Substitutions in a minibinder against a PTS EIIB type-3 domain

The site on this target, a PTS EIIB type-3 domain-containing protein from Bacillota, poses a problem of mixed chemistry. A tryptophan, two phenylalanines, a methionine and a proline share its loops and helices with glutamines and a positively charged arginine. A binder has to cover the greasy groups while leaving the polar ones a partner or access to water. All structures and outcomes here are computed, so experiments might show different effects on binding.

Target sequence: MKAIILCSWGATSSSLAKNVNDEAKKQNIDLEVDAGSTIDFKKKANNYDVALLEPQIRHLKKEIEEIGEKHNVKIDLIDMQAFATFNGKKVLDQILNLFKK

Starting binder: SNREARRIAREARRIMRGMSRDEIREALRALYDDEDVDMLLRILDEAEELSDEQTVIAVLIMMYEPLVDWARNN

Structure prediction before any mutation:
Amino acid sequence: MKAIILCSWGATSSSLAKNVNDEAKKQNIDLEVDAGSTIDFKKKANNYDVALLEPQIRHLKKEIEEIGEKHNVKIDLIDMQAFATFNGKKVLDQILNLFKK
Amino acid sequence: SNREARRIAREARRIMRGMSRDEIREALRALYDDEDVDMLLRILDEAEELSDEQTVIAVLIMMYEPLVDWARNN
């Protein structure tokens, strides 16, 4: 399973993605999480099963959902508290729940 | 990048220094509902108190665009 965290600025999503990857390894879950821009996602959408938007770019959600429908990518906004506190476990749970749907 | 994130966080903080708490809430409501605004400000206050710089930067990044938009219109 492959997921991406979509960001405006890069640095905070990379730290969160690392925390999610670390938690997935601890739980022996086959998941790789990237961090990237919405531009990167538009080019590489086929590579992902799940994409999560950082809360501050929520205005792009509808546009990203349209791309996700074309490429079979599940889309959601990152839980705001989990994003702010870099809670890798909570974000991992969000990804897994979204993928199952 | 880390450097860009810190620059954006510094700019958000600079804008906030010229604003009352009520003005900050009003600005953030352009993008977030009341509950989310309350949560962001609580997380920011707590992270500053604990010197949790990474969380402070994350919250300031989430606040940046509504703050810039408010500053342009006020």
């Amino acid at each position: 399973m492959k997921a991406i965290i979509l960001c405006s600025w890069g640095a905070t999503s990379s730290s969160l993605a690392k925390n999610v990857n670390d938690e997935a390894k601890k739980q022996n879950i086959d998941l790789e999480v990237d961090a990237g821009s919405t531009i990167d996602f538009k080019k590489k959408a086929n590579n992902y099963d799940v994409a999560l938007l950082e809360p501050q770019i929520r205005h792009l959600k509808k546009e990203i959902e349209e791309i996700g429908e074309k490429h079979n990518v599940k889309i959601d906004l990152i839980d705001m508290q989990a994003f702010a506190t870099f809670n890798g476990k909570k974000v991992l749970d969000q990804i897994l729940n979204l993928f199952k749907k | 990048s880390n450097r860009e994130a810190r620059r954006i966080a510094r700019e958000a903080r600079r804008i906030m220094r010229g604003m009352s708490r009520d003005e900050i809430r009003e600005a953030l409501r352009a993008l977030y509902d009341d509950e989310d605004v309350d949560m962001l400000l609580r997380i920011l206050d707590e992270a500053e108190e604990l010197s949790d710089e990474q969380t402070v930067i994350a919250v300031l990044i989430m606040m940046y665009e509504p703050l810039v938009d408010w500053a342009r219109n006020n």

At the start, binder helix 1 lies against target W9. Helices 2 and 3 and the loop between them meet the target around R58 and M80, while helix 4 reaches target W9, P55, Q56 and the stretch from F83 to F86. Every substitution is in the binder, and each mutant is made from and compared with the baseline, the best design so far.

Mutant 1. M39G in helix 3 removes a side chain that rests on target Q81, and I57H in helix 4 changes a residue with no lasting target contact. The mutant ranks worse and is set aside. Neither new residue holds a contact with the target. Glycine probably costs both packing and helix stability, although the histidine may share the blame.

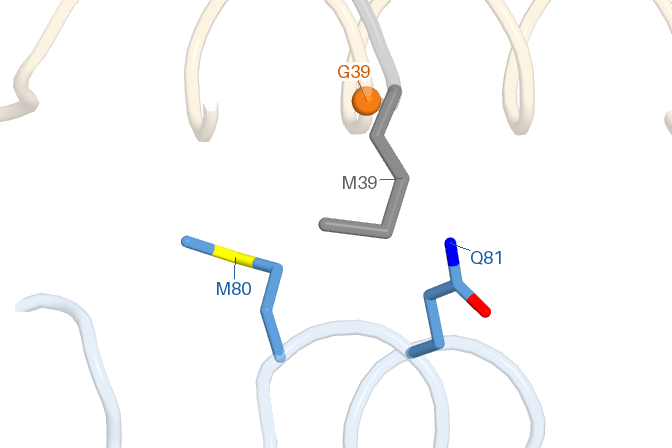
M39G beside target M80 and Q81, with the old side chain in gray, the new one in orange and target residues in blue. Throughout, dashed lines are the polar contacts of just the one model drawn; the text follows the consensus of the predictions, so the two can differ.

Mutant 2. Q54V and T55M alter neighbors in helix 4, where Q54 lies against target F86 and T55 hydrogen-bonds to the backbone of target A84. The pair ranks worse, so the baseline stands. V54 still meets F86, while M55 leans on target T85 and makes no bond to A84. Losing the threonine hydroxyl is a plausible cause, but its effect cannot be separated from that of the valine.

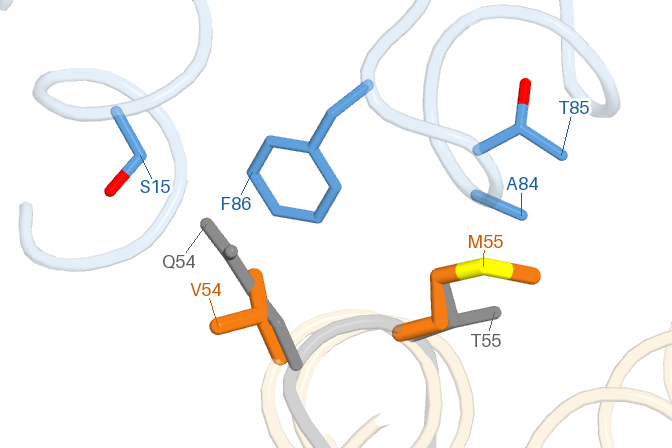
Q54V and T55M with target S15, A84, T85 and F86.

Mutant 3. L31Y replaces a helix 2 leucine that sits against target Q56 and R58, and V59Y replaces a helix 4 valine that grazes target A84. This mutant ranks far worse and is dropped. It cannot be placed reliably on the target, so its contacts are unknown. One or both tyrosine rings may be too large for the space that the aliphatic side chains occupy.

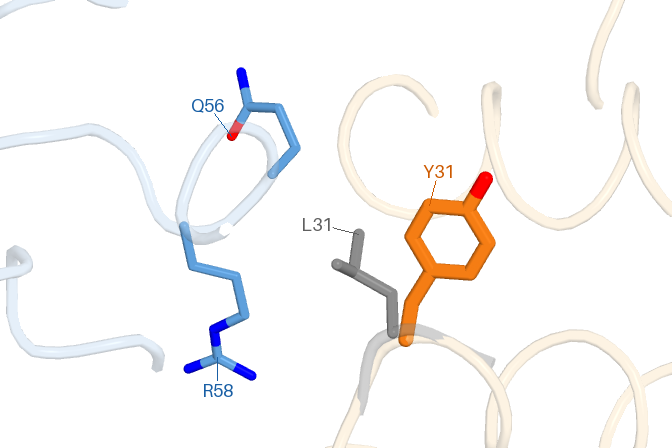
L31Y laid onto the baseline pose, with target Q56 and R58.

Mutant 4. N2F puts an aromatic ring near the start of helix 1, where the asparagine only brushes target A11. The ranking is essentially unchanged, and the baseline keeps N2. F2 does settle against A11, but extra contact with so small a side chain, out at the end of the binder, seems to be worth little.

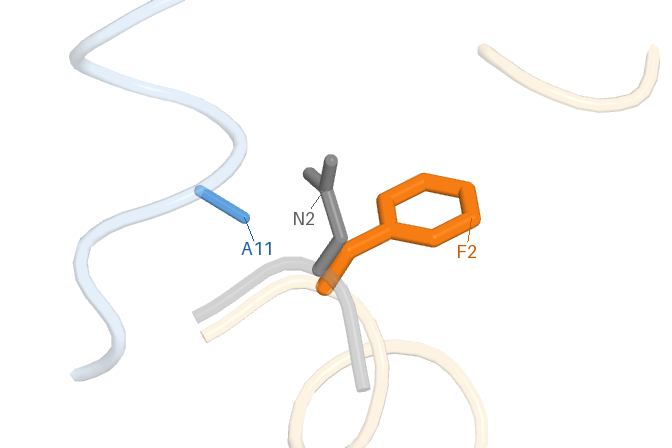
N2F next to target A11.

Mutant 5. L40F enlarges a helix 3 residue in contact with target M80, while Y64D puts a charge at a helix 4 position with no persistent target contact in this baseline. The result ranks far worse, and neither substitution is kept. No dependable binding pose emerges. The phenylalanine may crowd the packing around M80, and trading tyrosine for aspartate could also destabilize helix 4.

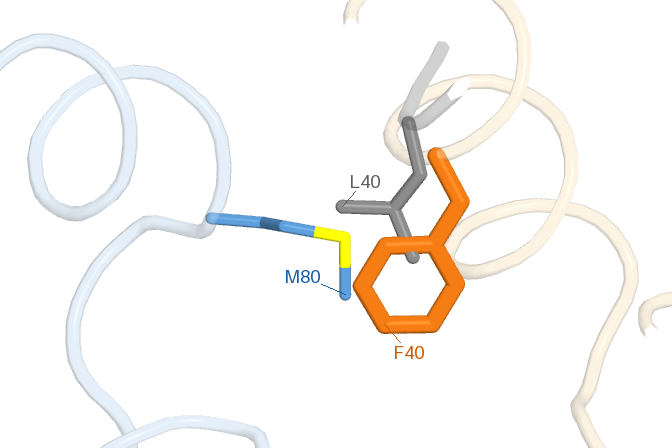
L40F laid onto the baseline pose, with target M80.

Mutant 6. N2S shortens the residue that brushes target A11, and M39L changes the one resting on target Q81. Together they rank better and become the baseline. S2 has no regular target contact, L39 lies against target M80 instead of Q81, and binder M62 now reaches M80 too. Leucine favors a helix and is less flexible than methionine, so it may firm up this hydrophobic cluster, though the serine could also contribute.

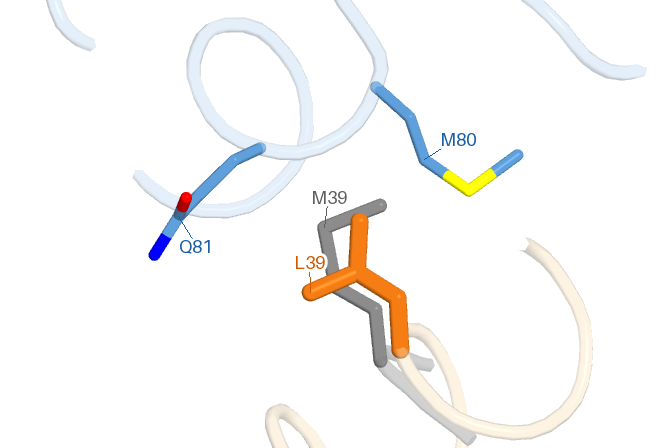
M39L with target M80 and Q81.

Mutant 7. V59M and M62L both fall in helix 4, where V59 grazes target A84 and M62 spreads across target P55, Q56, M80, F83 and A84. The mutant ranks far worse and is discarded. M59 now presses on A84, but L62 retains only P55, Q56 and F83. Binder L40, I43 and I61 also lose their respective contacts with target M80, Q81 and W9. A shorter, branched leucine may fail to span the patch, or the longer residue at 59 may prop the surfaces apart.

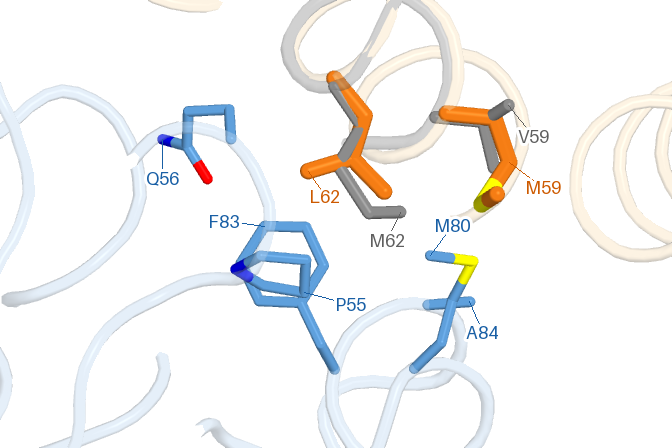
M62L and V59M with target P55, Q56, M80, F83 and A84.

Mutant 8. L40F, at the contact with target M80, now comes with Q54F, at the contact with target F86. This combination ranks far worse, leaving the baseline as it is. Its position on the target is too uncertain for contacts to be read. Both mutants carrying L40F behave this way, which suggests that a ring fits poorly there, although the substitution is never tested alone.

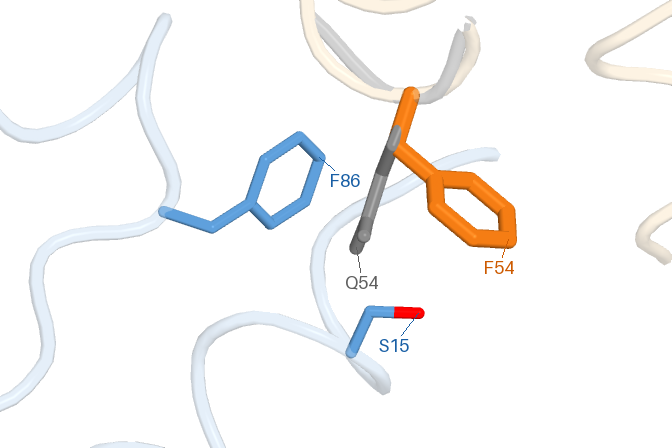
Q54F laid onto the baseline pose, with target S15 and F86.

Mutant 9. S1G trims the first residue, which in this baseline just skims target A11, and V37I enlarges a helix 3 residue with no stable target contact. The mutant ranks about level with the baseline and is not adopted. G1 lightly touches target G10 and A11, I37 stays off the interface, and binder Y32 loses its contact with target P55. The serine side chain at the terminus appears to matter little.

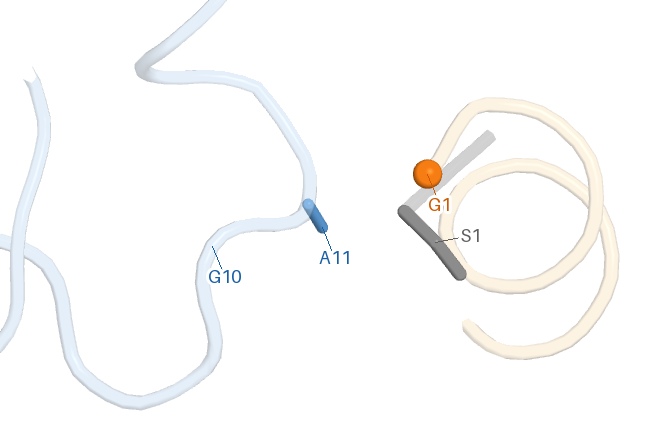
S1G near target G10 and A11.

Mutant 10. D36E lengthens the helix 3 acid that forms a salt bridge with target R58 and touches target M80. M62Q puts an amide in place of the methionine covering target P55, Q56, M80, F83 and A84. The pair ranks worse and is not carried forward. E36 keeps both of the aspartate's interactions, but the pose shifts, with Q62 hydrogen-bonding to the backbone of F83 and lying against target F83, A84 and F86. Binder Y32, L39 and L40 pick up target F83, Q81 and A84 respectively, while binder I8 leaves target W9 and binder L31 and Y32 leave R58. The new hydrogen bond and contacts apparently do not repay the lost packing.

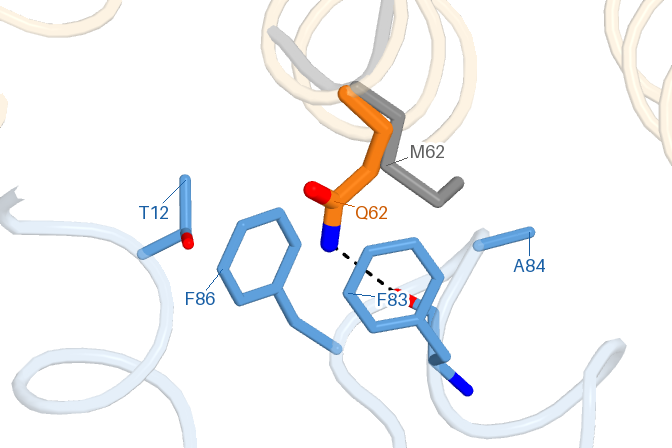
M62Q with target T12, F83, A84 and F86, the old binder laid onto the new pose.

Mutant 11. I43L moves the branch point of a helix 3 side chain that touches target Q81 and A84. It ranks better, giving a new baseline, and here the gain belongs to a single substitution. L43 keeps only Q81, while binder Y32 loses target P55 and binder M62 loses target Q56, so the contacts do not explain the gain. Leucine's greater preference for a helix is one possible reason.

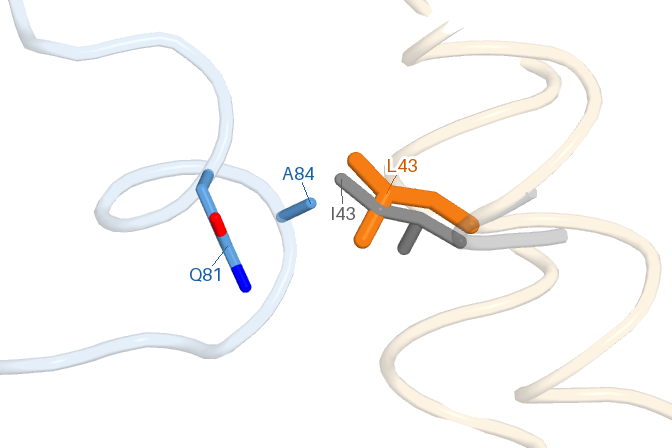
I43L with target Q81 and A84.

Mutant 12. W70Y places a smaller aromatic residue late in helix 4, where the tryptophan has no consistent target contact. The ranking hardly moves, and W70 stays. Y70 is likewise off the interface. Elsewhere, binder M62 regains target Q56, and binder Y64 loses a contact with target W9 that the baseline has by now acquired. Either ring seems acceptable at position 70.

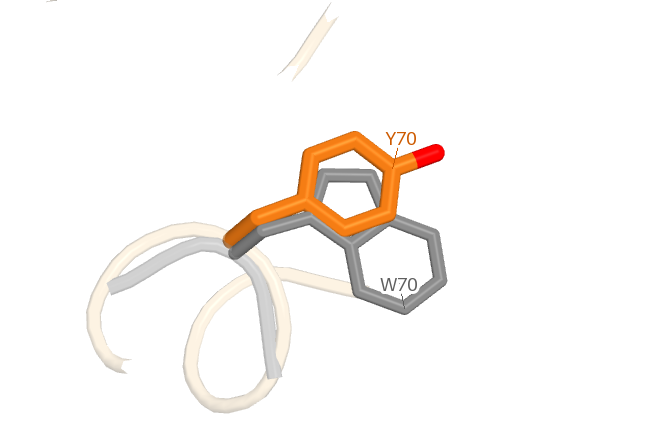
W70Y, with no target residue close enough to be drawn.

Mutant 13. D52N neutralizes a loop residue that has no sustained target contact, and V59T adds a hydroxyl where valine grazes target A84. The mutant ranks better, and both substitutions enter the baseline. N52 remains off the target, T59 still only grazes A84, and binder L39 loses its contact with target M80, none of which accounts for the improvement. Threonine preserves valine's size, unlike the tyrosine and methionine tried here, but the benefit could equally come from removing the loop's charge.

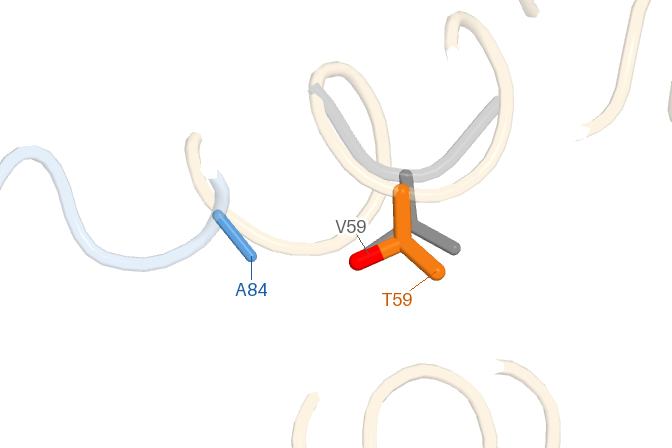
V59T beside target A84.

Mutant 14. E23Q removes a charge from helix 2, away from any regular target contact, and Q54R adds one where glutamine lies against target F86. With no real difference in ranking, the baseline is retained. Q23 stays clear of the target, and R54 still rests on F86. Glutamine and arginine both have a run of methylene groups that can lie on a ring, which may explain the tolerance.

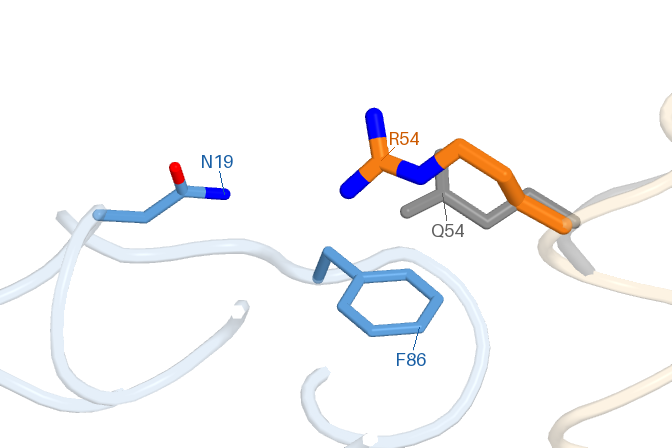
Q54R with target N19 and F86.

Mutant 15. E35D shortens an acid in helix 3 and D69N neutralizes one in helix 4, neither of which keeps up a contact with the target. The mutant ties roughly with the baseline and is not kept. Both new residues remain outside the interface, though binder L39 recovers target M80. These positions probably face solvent, where modest polar changes are easily absorbed.

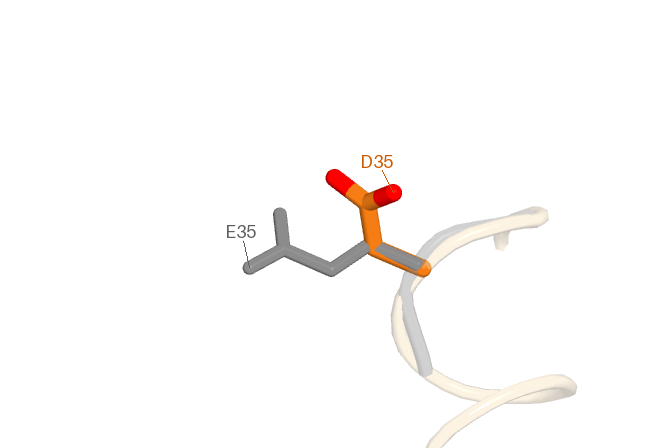
E35D, with no target residue near enough to be shown.

Mutant 16. D36W replaces the aspartate that pairs with target R58 and touches target M80, and M62F replaces the methionine now lying on target P55, M80 and F83. The mutant ranks far worse, and the baseline holds. No trustworthy pose is found. Tryptophan cannot form the salt bridge, and a rigid phenylalanine may not follow the surface as methionine does, so either could be responsible.

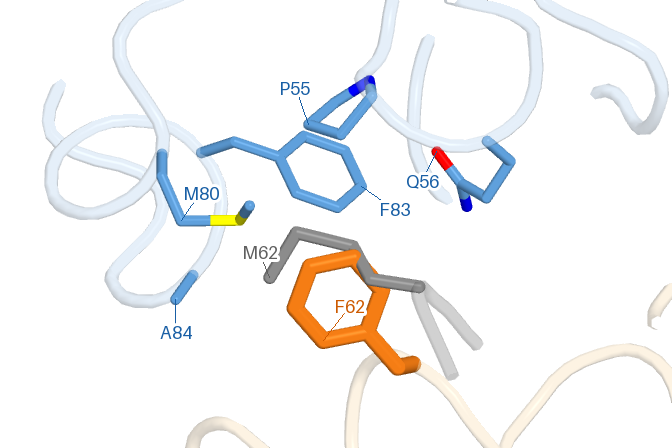
M62F laid onto the baseline pose, with target P55, Q56, M80, F83 and A84.

The best design overall is mutant 13, which carries N2S, M39L, I43L, D52N and V59T. It ranks far better than the starting binder, and its interface is predicted with confidence.

Final binder: SSREARRIAREARRIMRGMSRDEIREALRALYDDEDVDLLLRLLDEAEELSNEQTVIATLIMMYEPLVDWARNN

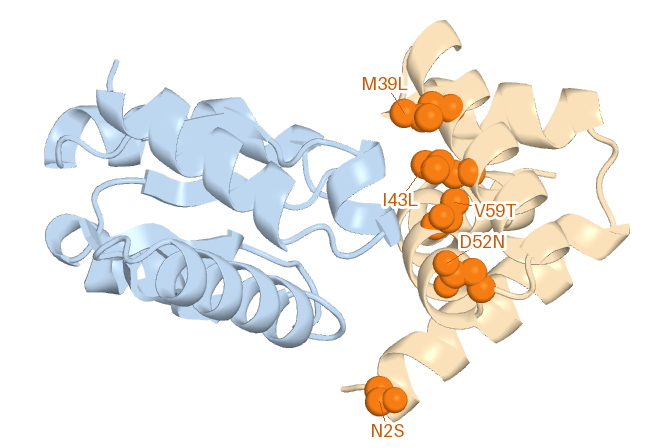
The whole final complex, with the target in pale blue, the binder in pale orange and side chains that differ from the start as orange spheres.

For this target, the predictions favor a largely aliphatic center with a few well-placed polar groups. A flexible methionine at binder position 62 spans target P55, M80 and F83, with binder L40 on target M80 and binder L43 on target Q81. An acid at binder position 36 pairs with target R58, which binder L31 and Y32 also flank. The hydroxyl of binder T55 bonds to the backbone of target A84, and the small binder A58 fits against target A84 and F86. Glutamine or arginine at binder position 54 can cover F86, and binder I8, I61 and Y64 give target W9 a hydrophobic surround.

The favored changes are modest ones around this center: leucine at binder position 43 and, as parts of paired substitutions, serine at 2 with leucine at 39, and asparagine at 52 with threonine at 59. The predictions argue against aromatic bulk at binder positions 31, 36, 40, 59 and 62, methionine at 55 or 59, leucine or glutamine at 62, and glycine at 39, although each warning rests on mutants with two substitutions. Added contact alone does not reliably improve predicted binding, and the preferred designs keep the salt bridge, the backbone hydrogen bond and the central methionine while changing side-chain size very little.